The target is a toprim domain-containing protein from Sphingomonadales, possibly a single domain of it: MFSPAEGRLGLAEGIESAMSAYALTGIPTWATLGNERFGLVAIPESVSDLHLFVDHDSGGDPAAERGRDSYLREGRLIQVRRPNSRGTDWNDELQSWLRRKACR

The starting antibody Fv: VH: QVQLVQSGGEVKKPGASVKVSCKASGYTFTDHPISWVRQAPGQGLEWMGWISPAYGRTNYEQKFQGRVTMTTDTSTGTAYMELRSLTSDDTAVYYCARLSYDEGGTYDQRGMDVWGQGTTVTVSS VL: DIQLTQSPDSLAVSLGERATINCKSSQSLLPPFAVFARLAWYQQKPGQPPKLLIYWGDERESGVPDRFSGSGSGTDFTLTISSLQAEDVAVYYCQQSLSGTRTFGGGTKVDIK

This is the structural model for those sequences.
Amino acid sequence: MFSPAEGRLGLAEGIESAMSAYALTGIPTWATLGNERFGLVAIPESVSDLHLFVDHDSGGDPAAERGRDSYLREGRLIQVRRPNSRGTDWNDELQSWLRRKACR
Amino acid sequence: QVQLVQSGGEVKKPGASVKVSCKASGYTFTDHPISWVRQAPGQGLEWMGWISPAYGRTNYEQKFQGRVTMTTDTSTGTAYMELRSLTSDDTAVYYCARLSYDEGGTYDQRGMDVWGQGTTVTVSS
Amino acid sequence: DIQLTQSPDSLAVSLGERATINCKSSQSLLPPFAVFARLAWYQQKPGQPPKLLIYWGDERESGVPDRFSGSGSGTDFTLTISSLQAEDVAVYYCQQSLSGTRTFGGGTKVDIK
Repeated sequence: MFSPAEGRLGLAEGIESAMSAYALTGIPTWATLGNERFGLVAIPESVSDLHLFVDHDSGGDPAAERGRDSYLREGRLIQVRRPNSRGTDWNDELQSWLRRKACR
Repeated sequence: QVQLVQSGGEVKKPGASVKVSCKASGYTFTDHPISWVRQAPGQGLEWMGWISPAYGRTNYEQKFQGRVTMTTDTSTGTAYMELRSLTSDDTAVYYCARLSYDEGGTYDQRGMDVWGQGTTVTVSS
Repeated sequence: DIQLTQSPDSLAVSLGERATINCKSSQSLLPPFAVFARLAWYQQKPGQPPKLLIYWGDERESGVPDRFSGSGSGTDFTLTISSLQAEDVAVYYCQQSLSGTRTFGGGTKVDIK
């Protein structure tokens, strides 16, 4: 959906999580369309700042590890980012923020 | 607790260079970019550029390209801004300021949440 | 380059009255589908460094009094001081963070009438 911007790219499992991560961080984010595809989706060499947006659960930790190992490249920073609460995904995080905002 | 402490004021002649230091404490230095902002007497704020200690990446405002060099020393947690070929138009207070988070944070960047006390640079013959 | 135009250049407001400061950007500071506008507001009192008041267009920084609020669309932003206090006499600056650069507006001086 989004092109890498200024060498930054995010990667998330699903489309909803990718859109939610983008909405919260401003980082263009691709969807792998499956947990197992973390580490398999090709990342352009121009990406110097890669953000792995994983669920905060038992599936997210292995995905982050695979992505960190597979995407390691000289001159590239890889950051793992998780929603604040265990048991949540990035759409849960966005909805939680929107609820807090509405109460203001 | 979080602090940015800048070097003392300087008086320079036209054509000289100045290098201002900004020592950070109370946080993990490499987690936050440092911006440099100046303010001439009676004037507004002018952003000069930023440096990310984690990558050594810099981004300079066009006006200062070729005249400014920003660096860091991660072992001491210190940022530096050097401005060359000074003229009287460079007389100003120079501030360093921390961005509230780097790209490793949960949400997007907020703003410059901690500022140094300012360093007065006077350029006169 | 993103241009920020603040208005007015200065204003005088009676103690306890509302002060309204505007900032207009030459391009939208809210990327499509994003939830955070890339705009911040700073307060600078004489002889002091600037202080962050508002980020993401309308979020108050910790420790900033409730009388300060930010609002706006993608290009038009407003800082409101709902009941001006003596300690609010300062110059206020907006700042964009959409691009890799961080452009400031020209500033708005607020005084007591």

The site spans helices bearing Tyr22 to Thr25 and Trp90 to Lys101, a strand from Leu77 to Arg81, and neighboring strands and loops. All structures and outcomes here are computed predictions, with nothing measured at the bench.

Residues marked heavy or light are the antibody's, numbered sequentially along each chain; all others are the target's. Each variant is compared with the template, the best design so far.

## Variant 1

Heavy tyrosine 55 to aspartate accompanies light glutamate 59 to aspartate. The tyrosine rests on Leu77 and hydrogen-bonds to Gln79; the glutamate pairs with Lys101 and Arg104. The calculation disfavors the variant. No reliable pose emerges, but lost ring packing or shorter acidic reach could be responsible.

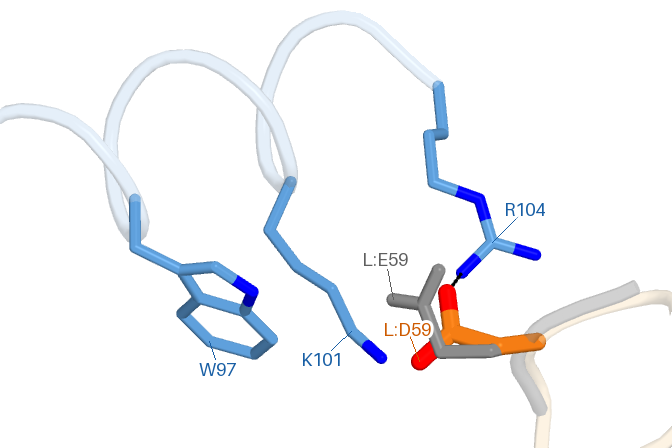
Light glutamate 59 to aspartate near Trp97, Lys101 and Arg104, with the old side chain gray, the new orange and target residues blue. Each close-up shows one of several predicted models, with close polar atoms joined by dashes; the text counts only contacts that most of the models share.

## Variant 2

The swaps are heavy glycine 105 to proline and light valine 35 to isoleucine. The glycine's backbone bonds to Arg81; the valine contacts Ala23, Leu24 and Trp97. The calculation is essentially indifferent, so the template stays. In a shifted pose, proline meets Trp90 and Glu93, while isoleucine keeps a backbone bond to Ala23 and reaches Leu94 and Leu98. New packing may offset lost bonds to Arg81.

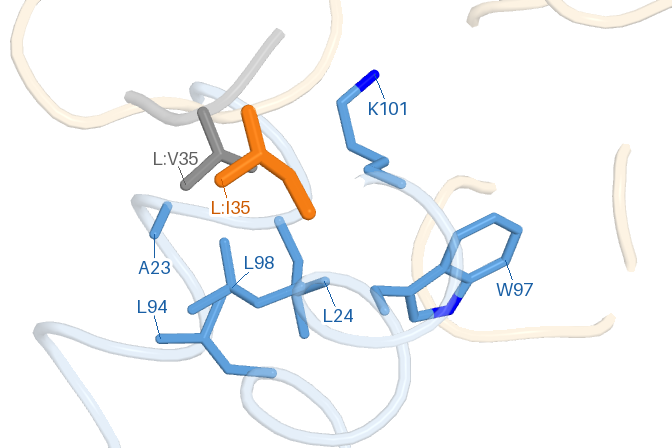
Light valine 35 to isoleucine among Ala23, Leu24, Leu94 and Leu98.

## Variant 3

Heavy tyrosine 55 to threonine replaces the ring on Leu77, and light arginine 38 to leucine alters a residue grazing Thr25 and Gly26. The pair is disfavored. Its placement is uncertain, though threonine may be too short to cover Leu77.

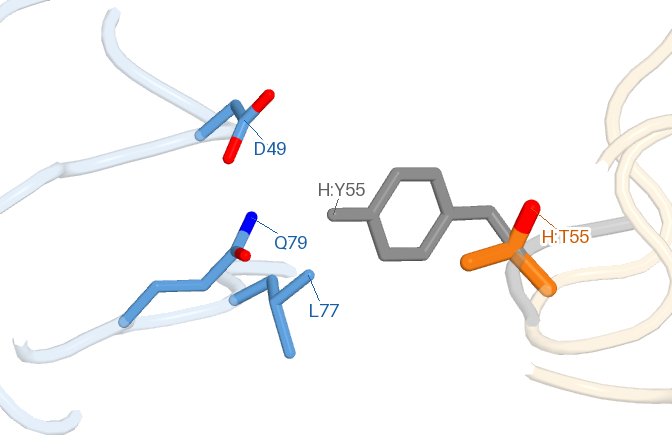
Heavy tyrosine 55 to threonine, overlaid on the template's pose near Leu77 and Gln79.

## Variant 4

Heavy glutamate 103 to histidine changes a residue without steady contacts, while light aspartate 58 to tyrosine changes a salt-bridge partner of Lys101. The calculation prefers the template. There is no dependable pose, but losing the charge facing Lys101 plausibly hurts.

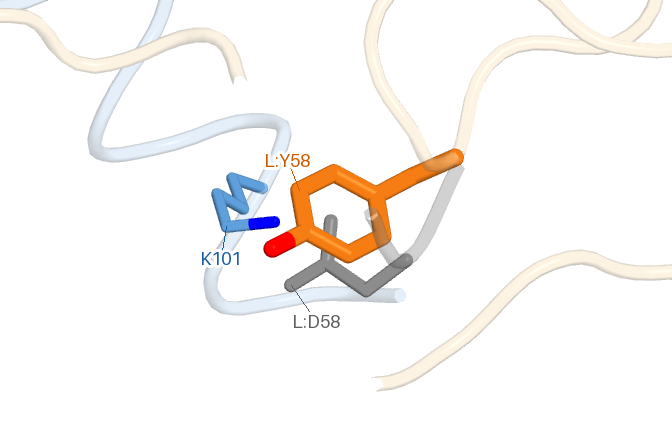
Light aspartate 58 to tyrosine beside Lys101.

## Variant 5

Heavy aspartate 102 to glycine joins light phenylalanine 33 to glycine. The aspartate has no steady partner, and the phenylalanine only brushes Tyr22 and Ala23. Strongly favored, this variant becomes the template. Neither glycine gains contacts, but heavy Arg57 now pairs with Asp49 and heavy Thr106 bonds to Asn84. Shedding side chains may help the loops settle, though either swap could be responsible.

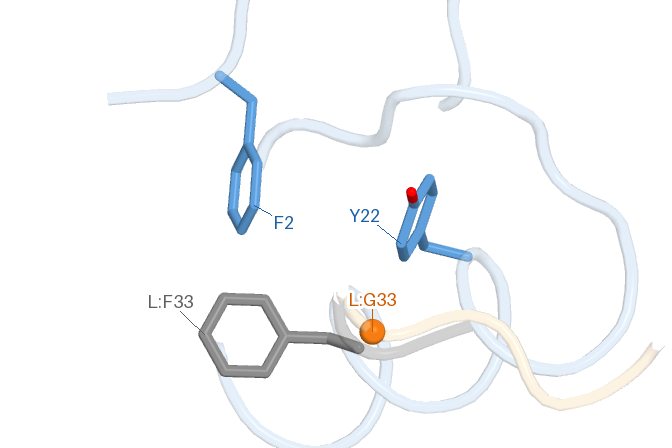
Light phenylalanine 33 to glycine near Phe2 and Tyr22.

## Variant 6

This variant combines heavy glycine 105 to tyrosine, light valine 35 to methionine and light serine 99 to lysine. The old residues bond to Arg81, Ala23 and Glu6 respectively, with the valine also against Leu24 and Trp97. The calculation strongly disfavors it. No trustworthy pose results; the larger side chains may crowd the interface.

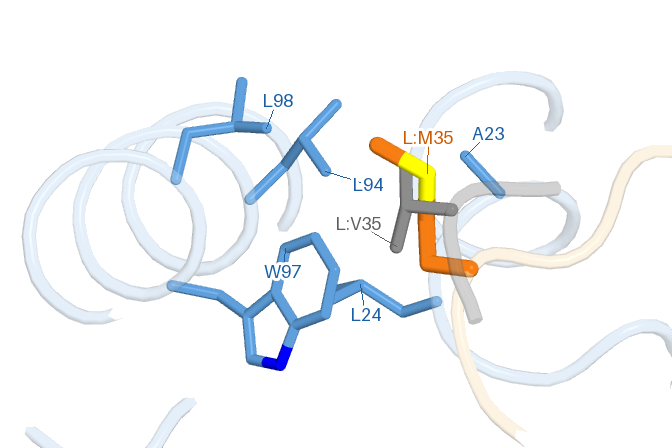
Light valine 35 to methionine near Ala23, Leu24 and Trp97.

## Variant 7

Heavy tyrosine 101 to aspartate and heavy threonine 106 to serine come with light alanine 34 to threonine. The tyrosine lacks steady contacts, heavy Thr106 touches Arg81, Asn84 and Trp90, and the alanine skims Tyr22 and Ala23. The calculation favors the set, making it the template. Serine keeps only the backbone bond to Arg81, and aspartate finds no partner. Light Thr34 sits against Tyr22 and Ala23, and heavy Tyr107 gains a hydrogen bond to Trp97; these gains may outweigh the losses.

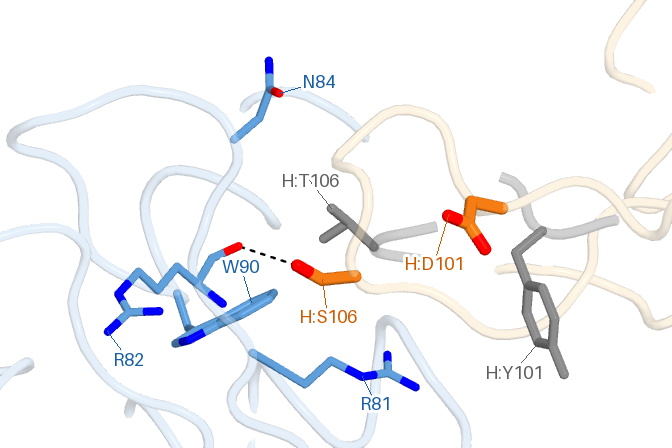
Heavy threonine 106 to serine and tyrosine 101 to aspartate near Arg81, Asn84 and Trp90.

## Variant 8

Light proline 31 to arginine is paired with light valine 35 to proline. Light Pro31 grazes Tyr22, while the valine contacts Leu24 and bonds to Ala23 backbone to backbone. The result is heavily disfavored. The pose is unresolved, but proline lacks an amide hydrogen and could disrupt that backbone bond.

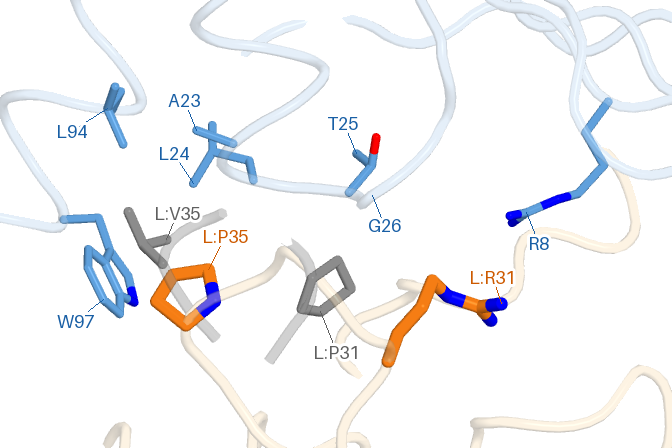
Light valine 35 to proline and proline 31 to arginine near Ala23 and Leu24.

## Variant 9

Here the swaps are heavy arginine 57 to methionine, heavy arginine 110 to lysine and light phenylalanine 36 to methionine. Heavy Arg57 lies on Leu77, heavy Arg110 has no steady contact, and the phenylalanine covers Leu24 and Trp97. The calculation disfavors them. The pose shifts, with heavy Met57 on Gly75 and light Met36 keeping the ring's partners. Heavy Tyr107 and light Trp56 lose contacts with Trp97, which may explain the decline.

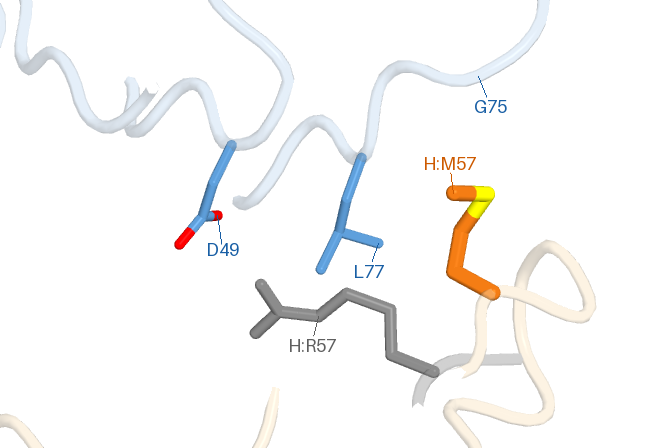
Heavy arginine 57 to methionine near Gly75 and Leu77.

## Variant 10

Light threonine 34 to valine accompanies light glycine 100 to tyrosine. The threonine contacts Tyr22 and Ala23, and the glycine hardly reaches Glu6. The pair is favored and carried forward as the template. In a shifted pose, valine meets Tyr22 and Gly26, while tyrosine lies against Glu6 and Arg8 and hydrogen-bonds to Asp49. Heavy Gly102 bonds to Arg81, and heavy Glu103 pairs with Arg68. The broader interface probably helps.

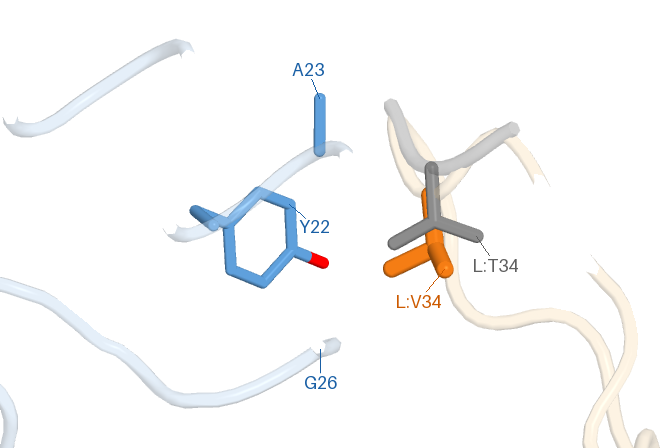
Light threonine 34 to valine beside Tyr22, Ala23 and Gly26.

## Variant 11

Heavy glycine 105 to serine, heavy tyrosine 107 to phenylalanine and light arginine 38 to leucine arrive together. The glycine grazes Arg81. The tyrosine nestles among Leu24, Arg81 and Trp90, hydrogen-bonding to Glu93 and Trp97, and the arginine bonds to the backbone of Leu24 and Thr25. This combination is disfavored. Serine makes only glancing contacts, and although phenylalanine still packs, neither it nor leucine can supply those side-chain hydrogen bonds, a likely cost.

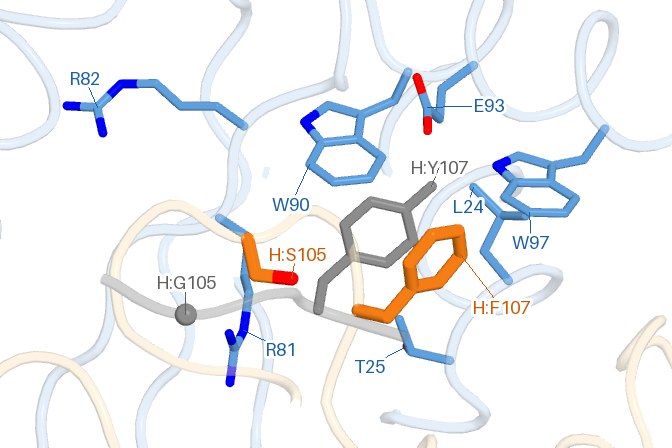
Heavy tyrosine 107 to phenylalanine and glycine 105 to serine near Arg81, Glu93 and Trp97.

## Variant 12

Heavy glutamate 103 to aspartate joins light glycine 33 to aspartate and light valine 35 to alanine. The glutamate engages Arg68 and Gln79, the glycine skims Tyr22 and Ala23, and the valine contacts Ala23, Leu24 and Leu94. The calculation is strongly against this variant. Light Asp33 meets Tyr22, alanine keeps only its backbone bond, and heavy Asp103 lands near the like-charged Glu93. Repulsion and lost packing may both contribute.

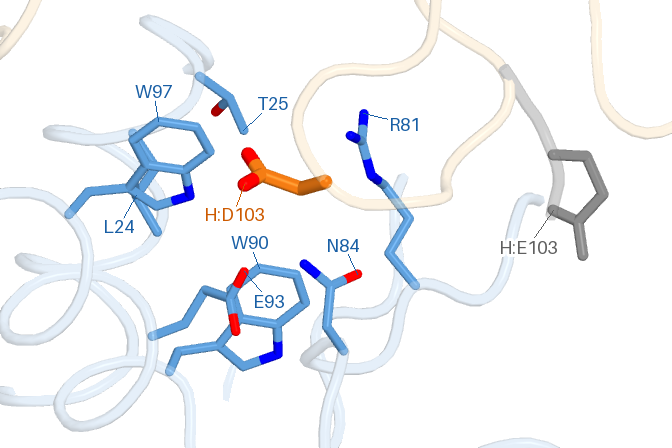
Heavy glutamate 103 to aspartate near Arg81 and Glu93, with the template overlaid on the new pose.

## Variant 13

The light chain takes glycine 33 to alanine, aspartate 58 to threonine and tyrosine 100 to leucine. The glycine brushes Tyr22 and Ala23, the aspartate pairs with Lys101 and Arg104, and the tyrosine touches Glu6, Arg8 and Asp49. The variant is disfavored. Alanine adds little, threonine retains just a backbone bond to Arg104, and leucine has no steady partner, suggesting that the charge or the ring is missed.

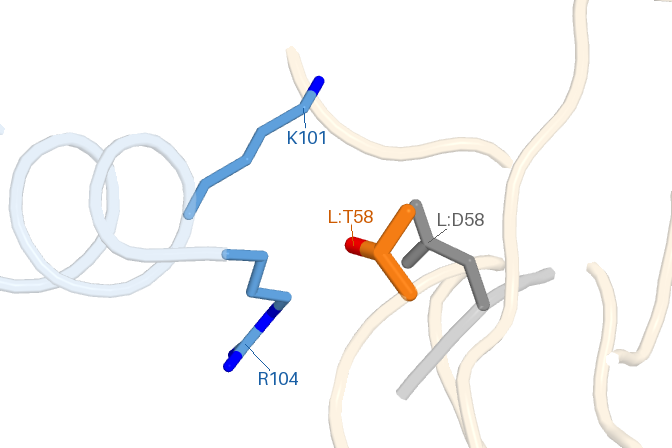
Light aspartate 58 to threonine beside Lys101 and Arg104.

## Variant 14

Heavy serine 106 to asparagine comes with light glycine 33 to isoleucine and light aspartate 58 to serine. The old residues respectively bond to Arg81, graze Tyr22 and Ala23, and pair with Lys101 and Arg104. The calculation disfavors this by a wide margin. Isoleucine reaches Met19 and Tyr22, but apparently cannot compensate for the vanished Arg81 bond and salt bridges.

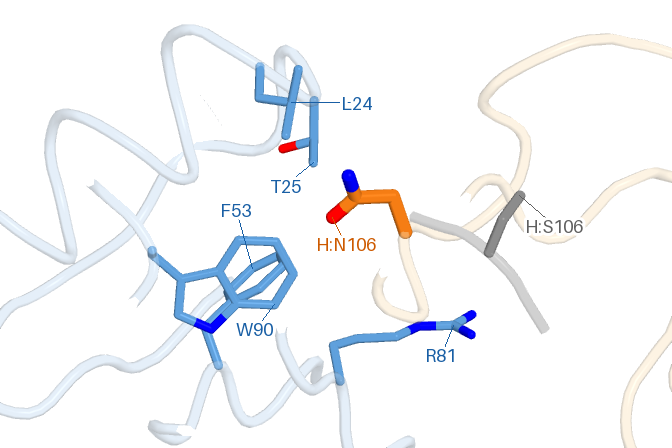
Heavy serine 106 to asparagine near Arg81 and Trp90, with the template overlaid on the new pose.

## Variant 15

Heavy tyrosine 107 to arginine replaces the ring among Leu24, Arg81, Trp90, Glu93 and Trp97. Light leucine 98 to tyrosine alters a residue whose backbone bonds to Arg8. The pair is disfavored. Arginine contacts only Trp97, light Tyr98 has no steady partner, and heavy Glu103 leaves Arg68. A flexible cation probably fills the ring's place poorly.

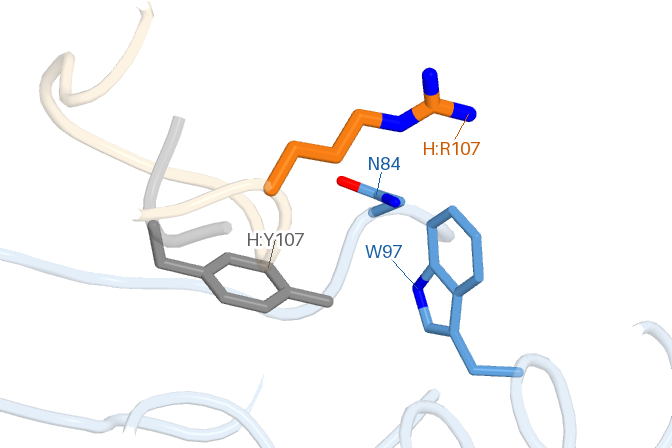
Heavy tyrosine 107 to arginine near Asn84 and Trp97, with the template overlaid on the new pose.

## The design and its target

The best design overall is variant 10: VH: QVQLVQSGGEVKKPGASVKVSCKASGYTFTDHPISWVRQAPGQGLEWMGWISPAYGRTNYEQKFQGRVTMTTDTSTGTAYMELRSLTSDDTAVYYCARLSDGEGGSYDQRGMDVWGQGTTVTVSS VL: DIQLTQSPDSLAVSLGERATINCKSSQSLLPPGVVFARLAWYQQKPGQPPKLLIYWGDERESGVPDRFSGSGSGTDFTLTISSLQAEDVAVYYCQQSLSYTRTFGGGTKVDIK

It carries heavy Asp101, Gly102 and Ser106 with light Gly33, Val34 and Tyr100. The calculation strongly favors it over the start and is confident in its interface.

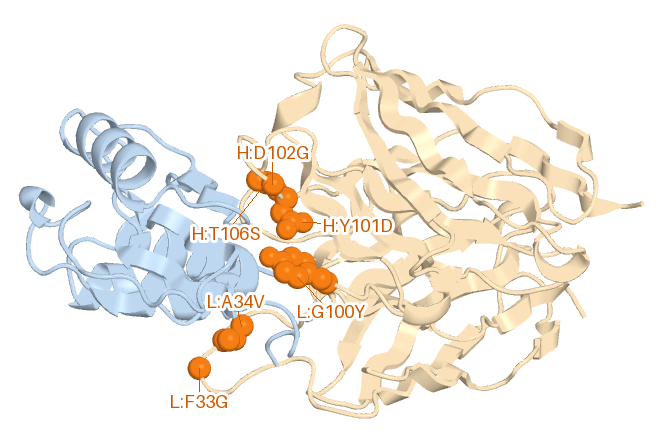
The final complex, with the target pale blue, the antibody pale orange and changed side chains as orange spheres.

Because swaps always come in groups, the preference at any one position is an inference. The predictions favor tyrosine at heavy 107, combining ring packing with hydrogen bonds to Glu93 and Trp97. Around Tyr22 to Leu24 and Trp97, they favor branched hydrophobic residues at light 34 and 35, phenylalanine at light 36 and glycine at light 33.

Further out, they favor acids at light 58 and 59 facing Lys101 and Arg104, glutamate at heavy 103 facing Arg68, and arginine at light 38 reaching the backbone at Thr25. Tyrosines suit heavy 55, over Leu77, and light 100, beside Arg8 and Asp49. Small residues at heavy 102 and 106 offer their backbones to Arg81.

The changes to avoid, by these predictions, are shortening or neutralizing those acids, replacing those tyrosines, enlarging light 33, and straying from valine or isoleucine at light 35.